Side-chain changes in a minibinder designed against NADPH-dependent 7-cyano-7-deazaguanine reductase

Target sequence: MTLHENLKSLGSGTTGYRYARPDATLLEAFPSPFAQPDLNPAGAVGTLHIECPEFTCLCPMTGQPDFARIVIDYQPDTLCVESKSLKLYLGSFRMHGEFHEASVNRICNDLVRLISPLWLTVRGEFTPRGGIPFWPTAEYRRP

Starting binder sequence: HNFFKNMSVDEAAELIIDTLKDLIEEFGEDYDDYEFKDVKAFARERYPDISENGLEYLTLFLLTAAIGYLVEGKDYEEIRKIIAEIIKEKGI

Computed backbone of the complex, before any changes:
């Protein structure tokens, strides 16, 4: 079985339970207070910093749990991500096997699709493998 | 060897559900109060001889199952079936 086929088997095998695989439809957005003149009369530029210290997924090669602090920073346009939905969404990765780079990229793309921010970054601070820190970062900036 | 080595899939799923019932009784009905470190500590107390690898899997299963009960409102038997399917499909 190739690495690609092994990943596909780990990620596609769990049927019917939406919290056993990454599911962007779990994410919810709400109107940014920074974009509402009644709530932001001074015109402050808003940025959000979100830390998710107990992110877990499975190693695609061994099936063993991997752990990370996920750090998300963004400047909203009209929408912010709703925090409880983000917790559920990130929790859907727990039983999913995927490379760390792919998980970080997926989170970034799913959030960008949800809220269309001016910019957004996602950093995964994964527990070291073999003594080398491995902290993939995905960055989006609106053209 | 993982914690579930000498269990059938159904036995492992039943153990996870029995543990979940106690977890819910201790932590309450608000999933926002459930954190990995606290659920892991709870599981270690209940199964003091569990291996670290088994403890990590058990903690993940408990958190995954807790969403089904607390957020989706599934009953324990529905969740037991889901957990059994996950165990079978992942080869855990």
């Amino acid at each position: 079985m190739t690495l690609h086929e092994n990943l596909k088997s780990l990620g596609s095998g769990t049927t019917g339970y939406r919290y056993a695989r990454p599911d962007a439809t779990l994410l919810e957005a709400f109107p940014s207070p920074f974009a509402q003149p009644d709530l932001n009369p001074a015109g402050a530029v808003g940025t959000l910093h979100i830390e998710c210290p107990e992110f877990t997924c499975l190693c695609p090669m061994t099936g063993q749990p991997d752990f990370a602090r996920i750090v998300i920073d963004y400047q909203p346009d009209t929408l912010c991500v709703e925090s409880k939905s983000l917790k559920l969404y990130l929790g859907s990765f727990r039983m999913h096997g995927e490379f760390h780079e792919a998980s970080v990229n997926r989170i970034c793309n799913d959030l960008v699709r949800l809220i269309s921010p001016l910019w957004l970054t996602v950093r995964g601070e994964f527990t070291p493998r073999g003594g080398i820190p491995f902290w993939p970062t995905a960055e989006y900036r609106r053209p | 060897h993982n914690f579930f080595k000498n269990m059938s899939v159904d036995e492992a799923a039943e153990l996870i559900i029995d543990t979940l019932k106690d977890l819910i009784e201790e932590f309450g009905e608000d999933y926002d109060d459930y954190e990995f470190k606290d659920v892991k500590a709870f599981a270690r107390e209940r199964y003091p001889d569990i291996s670290e690898n088994g403890l990590e899997y058990l903690t993940l299963f408990l958190l995954t199952a807790a969403i089904g009960y607390l957020v989706e409102g599934k009953d324990y038997e529905e969740i037991r079936k889901i957990i059994a399917e996950i165990i079978k499909e992942k080869g855990i």

The site on the reductase included Thr14 to Tyr19, a region from Glu54 to Phe67, and Lys84, Lys87, Leu88, Arg94 and Met95. The 92-residue binder met it with the loop around Tyr31, the start of helix 2, and helices 3 and 4. All structures and binding outcomes were computed by a model, and none was measured. Each mutant was made from, and compared with, the best design so far, called the template.

K90L replaced a helix 4 lysine that hydrogen-bonded to the backbone of target Met95. In silico, affinity was about unchanged, and the template was kept. The leucine rested against target Leu58, perhaps offsetting the loss of that bond and of those from binder Tyr31 and Glu89 to target Lys87 and Thr14.

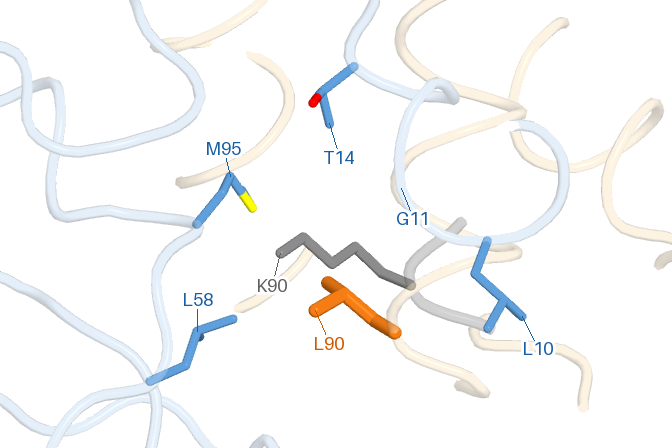
K90L, with the old side chain in gray, the new one in orange, and target Leu10, Gly11, Thr14, Leu58 and Met95 in blue. The close-ups each come from a single predicted structure, whose polar contacts are dashed; the text counts only contacts that most of the models share.

E35A removed a loop glutamate that lay near the like charge of target Glu54. The change appeared to compromise predicted binding and was dropped. Ala35 only grazed the target glutamate, the binder shifted, and its Lys37 stopped packing there. Any relief of repulsion was probably outweighed by losing the longer side chain.

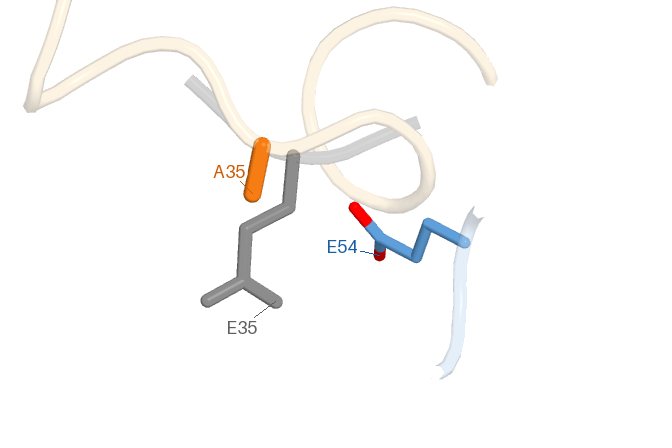
E35A beside target Glu54.

I82Q put an amide in place of a helix 4 isoleucine lying against target Tyr17. Modelled binding moved downward, so the isoleucine stayed. Gln82 kept the contact, but binder Lys74 lost its own with that ring, and binder Glu89 lost its hydrogen bond to target Thr14. A polar group may have supported this patch less well.

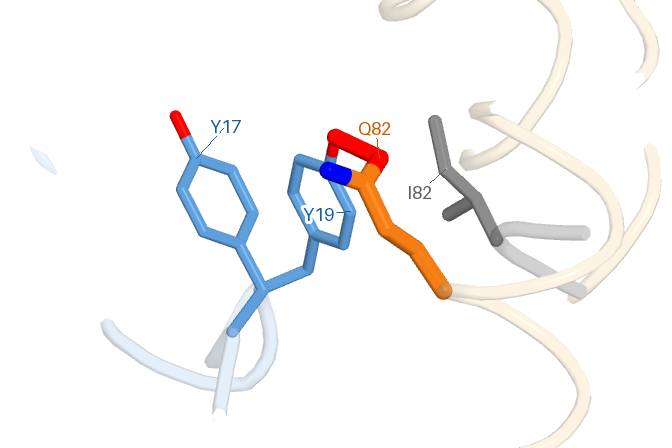
I82Q with target Tyr17 and Tyr19.

F36I/N53G/I92E altered helix 2, helix 3 and the C-terminus. Binder Phe36 had packed against target Glu54 and Phe67, with a backbone hydrogen bond to the former. Binder Asn53 had only brushed target Gln64 and Pro65, as binder Ile92 had target Met95. Scoring suggested poorer binding, and the mutant was set aside. It could not be placed reliably on the target, and no single change could be blamed.

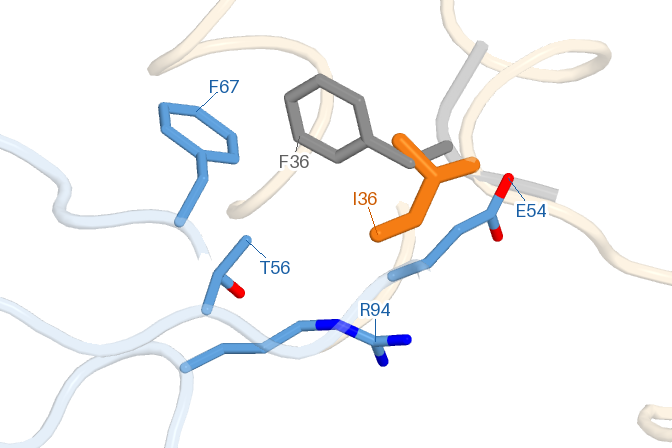
F36I with target Glu54, Thr56, Phe67 and Arg94.

E72D shortened a helix 3 glutamate that touched and hydrogen-bonded to target Tyr19. Here the change raised predicted binding, and the mutant became the template. Asp72 kept the packing without the hydrogen bond, while binder Asn53 gained a bond to target Gln64. The local contacts did not explain the gain.

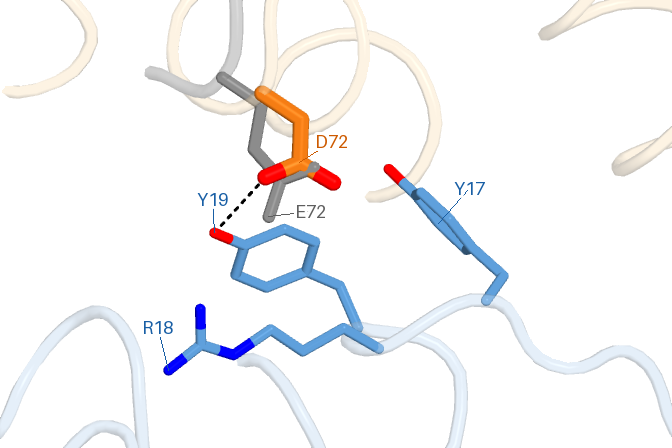
E72D with target Tyr17, Arg18 and Tyr19.

F61R/L63F/E85Q changed two helix 3 residues and one in helix 4, which had contacted target Met95, Arg94 and Thr15, respectively. In silico, affinity fell sharply, and the changes were discarded. No dependable binding arrangement emerged. A charge against the methionine or crowding at the arginine could have been responsible, but this mutant did not separate the causes.

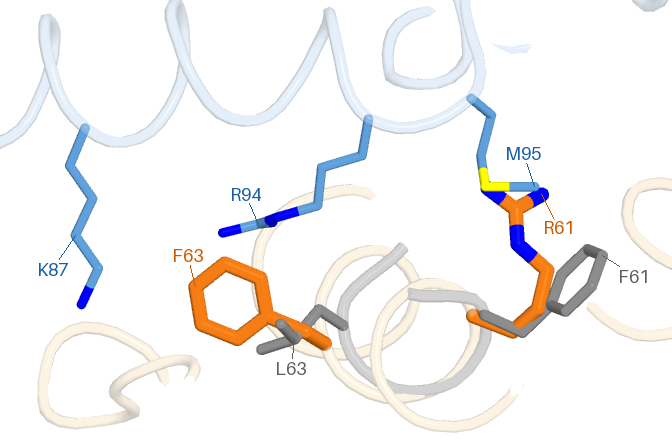
F61R and L63F laid onto the template's pose, with target Lys87, Arg94 and Met95.

K37S replaced a helix 2 lysine that met target Glu54 through packing and a backbone hydrogen bond. The change appeared to boost computed binding and was carried forward. Ser37 kept the backbone bond and added another to the same glutamate. A short hydroxyl probably suited that carboxylate better than a flexible lysine that had formed no salt bridge with it.

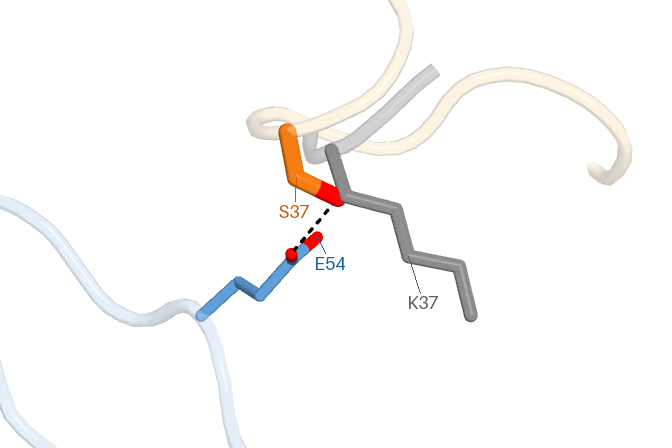
K37S beside target Glu54.

F36Y/E56R/K90L spanned helices 2 to 4. Binder Phe36 had lain against target Glu54, Thr56 and Phe67, and binder Glu56 against target Pro65 and Phe67, while binder Lys90 had bonded to the backbone of target Met95. Modelled binding moved steeply downward, and the template stood. In a shifted pose, Tyr36 met target Pro53 and Glu54, and Leu90 met target Phe67, Thr127 and Arg129. Arg56 bonded to the backbone of target Pro53 but approached the like charge of target Arg69. Since K90L alone had earlier been neutral, the other changes were the likelier causes.

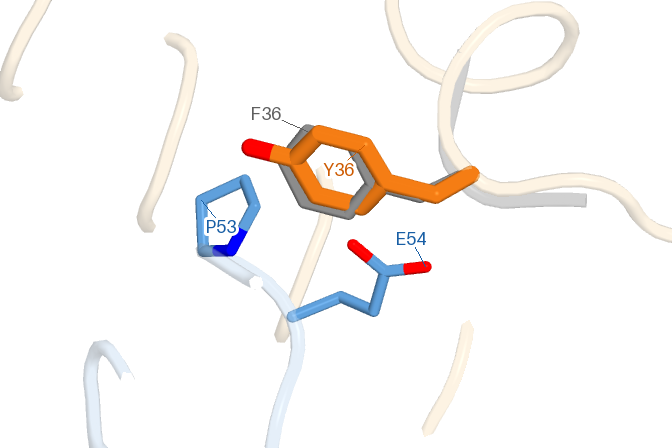
F36Y with target Pro53 and Glu54, the old binder laid onto the new pose.

Y31A removed a loop tyrosine that contacted target Lys87 and Leu88, with a backbone hydrogen bond to the lysine and another bond to target Arg94. Scoring suggested essentially unchanged binding, and the tyrosine was retained. Ala31 scarcely reached the lysine, and binder Tyr34 lost its bond there. New packing of binder Ile67 against target Leu88 may have compensated.

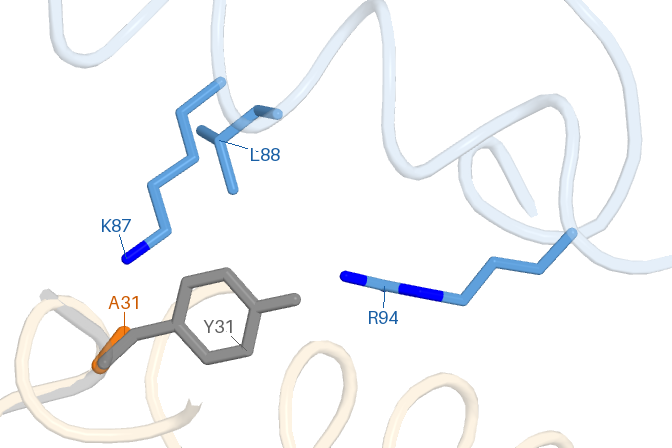
Y31A with target Lys87, Leu88 and Arg94.

N53I/G68A/I87K came next. In helix 3, Asn53 had hydrogen-bonded to target Gln64, and Gly68 had made a backbone bond to target Tyr17; Ile87 in helix 4 had no lasting target contact. Here the changes raised predicted binding, and all three entered the template. The binder shifted, setting Ile53 against target Gln64 and Pro65, while its Lys87 still lacked a steady partner. Binder Ala68, Thr64 and Ile82 gathered around target Tyr19, and binder Asp72 hydrogen-bonded to it, as the backbone bonds to target Tyr17 disappeared. Better nonpolar packing was a plausible cause, although no one change could be credited.

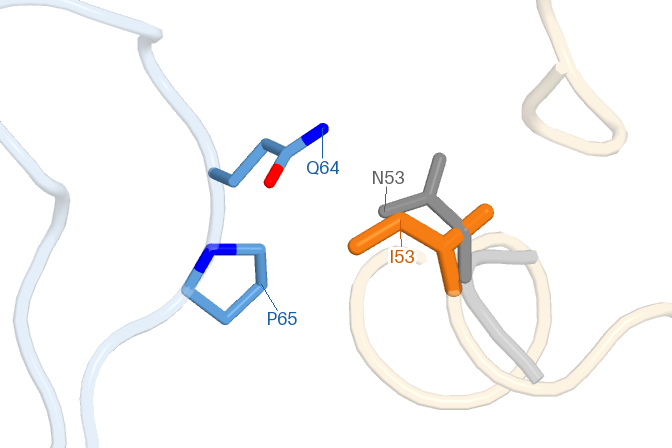
N53I with target Gln64 and Pro65.

I67V trimmed a helix 3 isoleucine that by then only skimmed target Tyr19 and Arg94. In silico, affinity rose, and the change was adopted. Val67 settled against target Leu88, binder Asp72 gained a salt bridge to target Arg18, and binder Glu85 reached target Thr15. The smaller residue may have let the helix seat more closely.

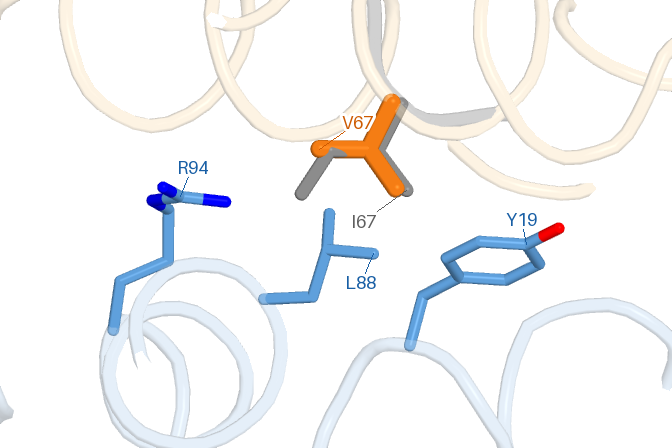
I67V with target Tyr19, Leu88 and Arg94.

V67L then replaced that valine, the neighbor of target Leu88. The change appeared to weaken predicted binding, so valine remained. Leu67 lay against target Tyr19 instead. Binder Val71 lost contact with target Leu88, and binder Glu85 its packing with target Thr15 and Gly16. Like isoleucine, leucine was probably too large for the closest fit.

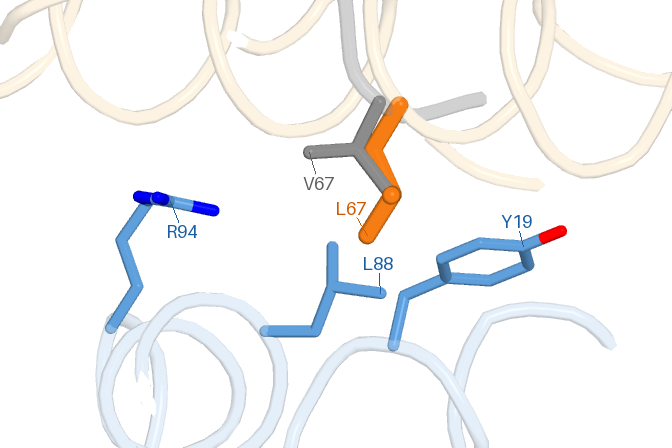
V67L with target Tyr19, Leu88 and Arg94.

E35M revisited the loop glutamate, still near target Glu54 and now salt-bridged to target Lys87. Modelled binding moved neither up nor down appreciably, and the template was kept. Met35 packed against the target glutamate. Taken with E35A, this suggested that side-chain length mattered more here than charge.

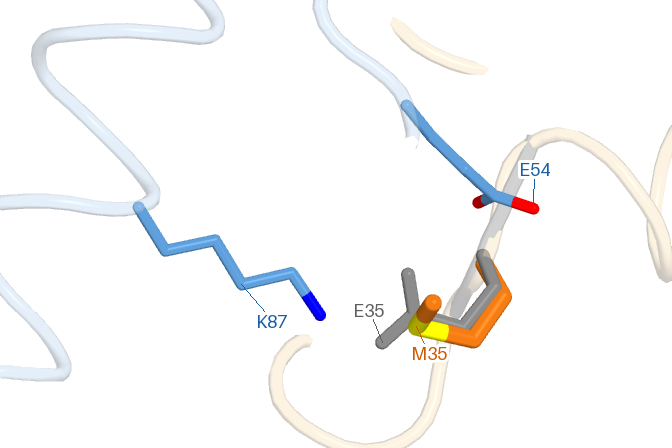
E35M with target Glu54 and Lys87.

Y57F took the hydroxyl from a helix 3 tyrosine that bonded to the backbone of target Gly63 and rested on target Pro65. Scoring suggested about the same binding, and the change was not adopted. Phe57 kept the proline contact, implying that the hydrogen bond added little.

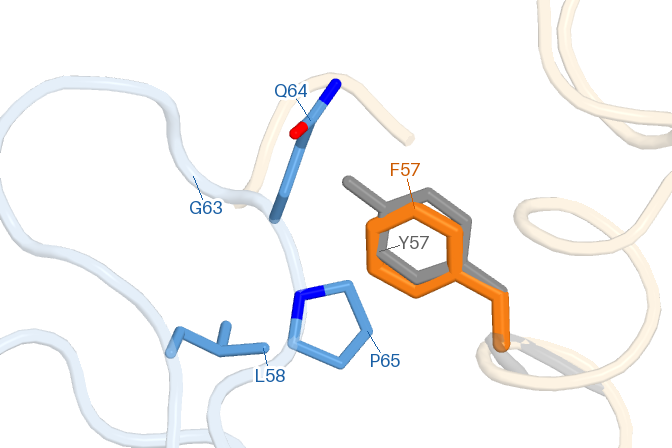
Y57F with target Leu58, Gly63, Gln64 and Pro65.

I82E placed a charge where the helix 4 isoleucine now touched target Thr15, Gly16 and Tyr19. Here the change greatly lowered predicted binding and was rejected. Glu82 held no stable contact with the target, and binder Glu85 lost both its packing and its hydrogen bond with target Gly16. As with I82Q, the position seemed to need a nonpolar side chain, and a carboxylate is especially costly to bury.

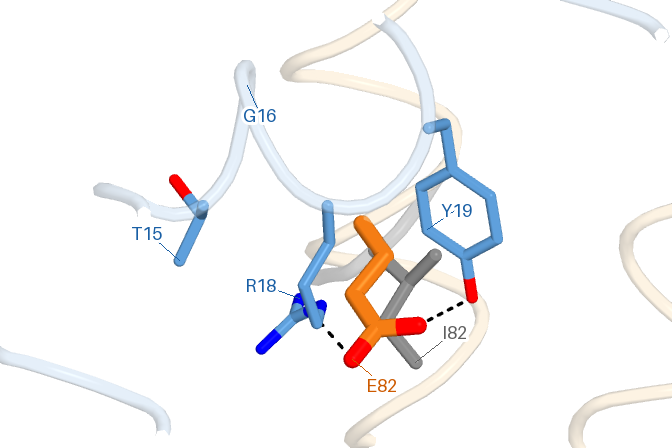
I82E with target Thr15, Gly16, Arg18 and Tyr19.

L63W enlarged a helix 3 leucine lying along target Arg94. In silico, affinity dropped sharply, and the leucine stayed. Trp63 still touched the arginine, but binder Tyr31 and Leu60 lost their contacts with it, and binder Glu85 its packing with target Thr15. New contacts with target Lys87 and Met95 did not make up the difference. The bulky ring probably displaced its neighbors, which would also fit the earlier mutant containing L63F.

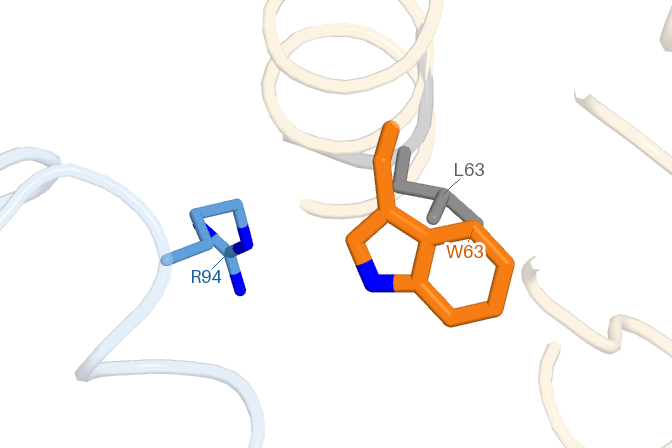
L63W beside target Arg94.

The best design carried K37S/N53I/I67V/G68A/E72D/I87K and was predicted to bind far better than the starting binder, through a confidently modelled interface.

Its sequence was: HNFFKNMSVDEAAELIIDTLKDLIEEFGEDYDDYEFSDVKAFARERYPDISEIGLEYLTLFLLTAAVAYLVDGKDYEEIRKIIAEIKKEKGI

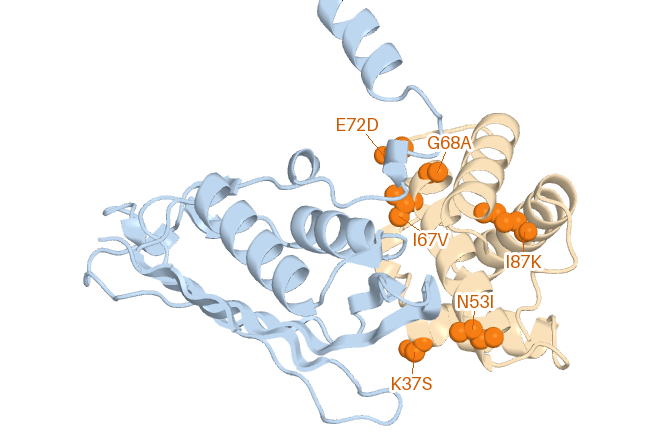
The final complex, with the target in pale blue, the binder in pale orange, and side chains that differ from the start as orange spheres.

Overall, the predictions favored a closely fitted, largely nonpolar binder face. Its Phe36 covered target Glu54, Thr56 and Phe67, its Ile53 and Tyr57 met target Pro65, and its Leu60, Phe61 and Leu63 lay over target Arg94 and Met95. Around target Tyr19, the preferred binder had Thr64, a small Ala68 and a hydrophobic Ile82, while valine at binder position 67 best suited target Leu88. Ile53 and Ala68 were supported only as part of a combined change. Short polar side chains were favored at two binder positions: serine at 37 for target Glu54, and aspartate at 72 for target Arg18 and Tyr19.

The model tolerated binder changes that removed the Tyr31 ring, the Tyr57 hydroxyl or the Lys90 charge, and accepted either glutamate or methionine at 35. It disfavored alanine at 35, polar or charged residues at 82, side chains larger than valine at 67, and a bulky aromatic at 63. Replacing binder Phe36, Glu56 or Phe61 also accompanied poorer predicted binding, although each was changed only in combination with other residues.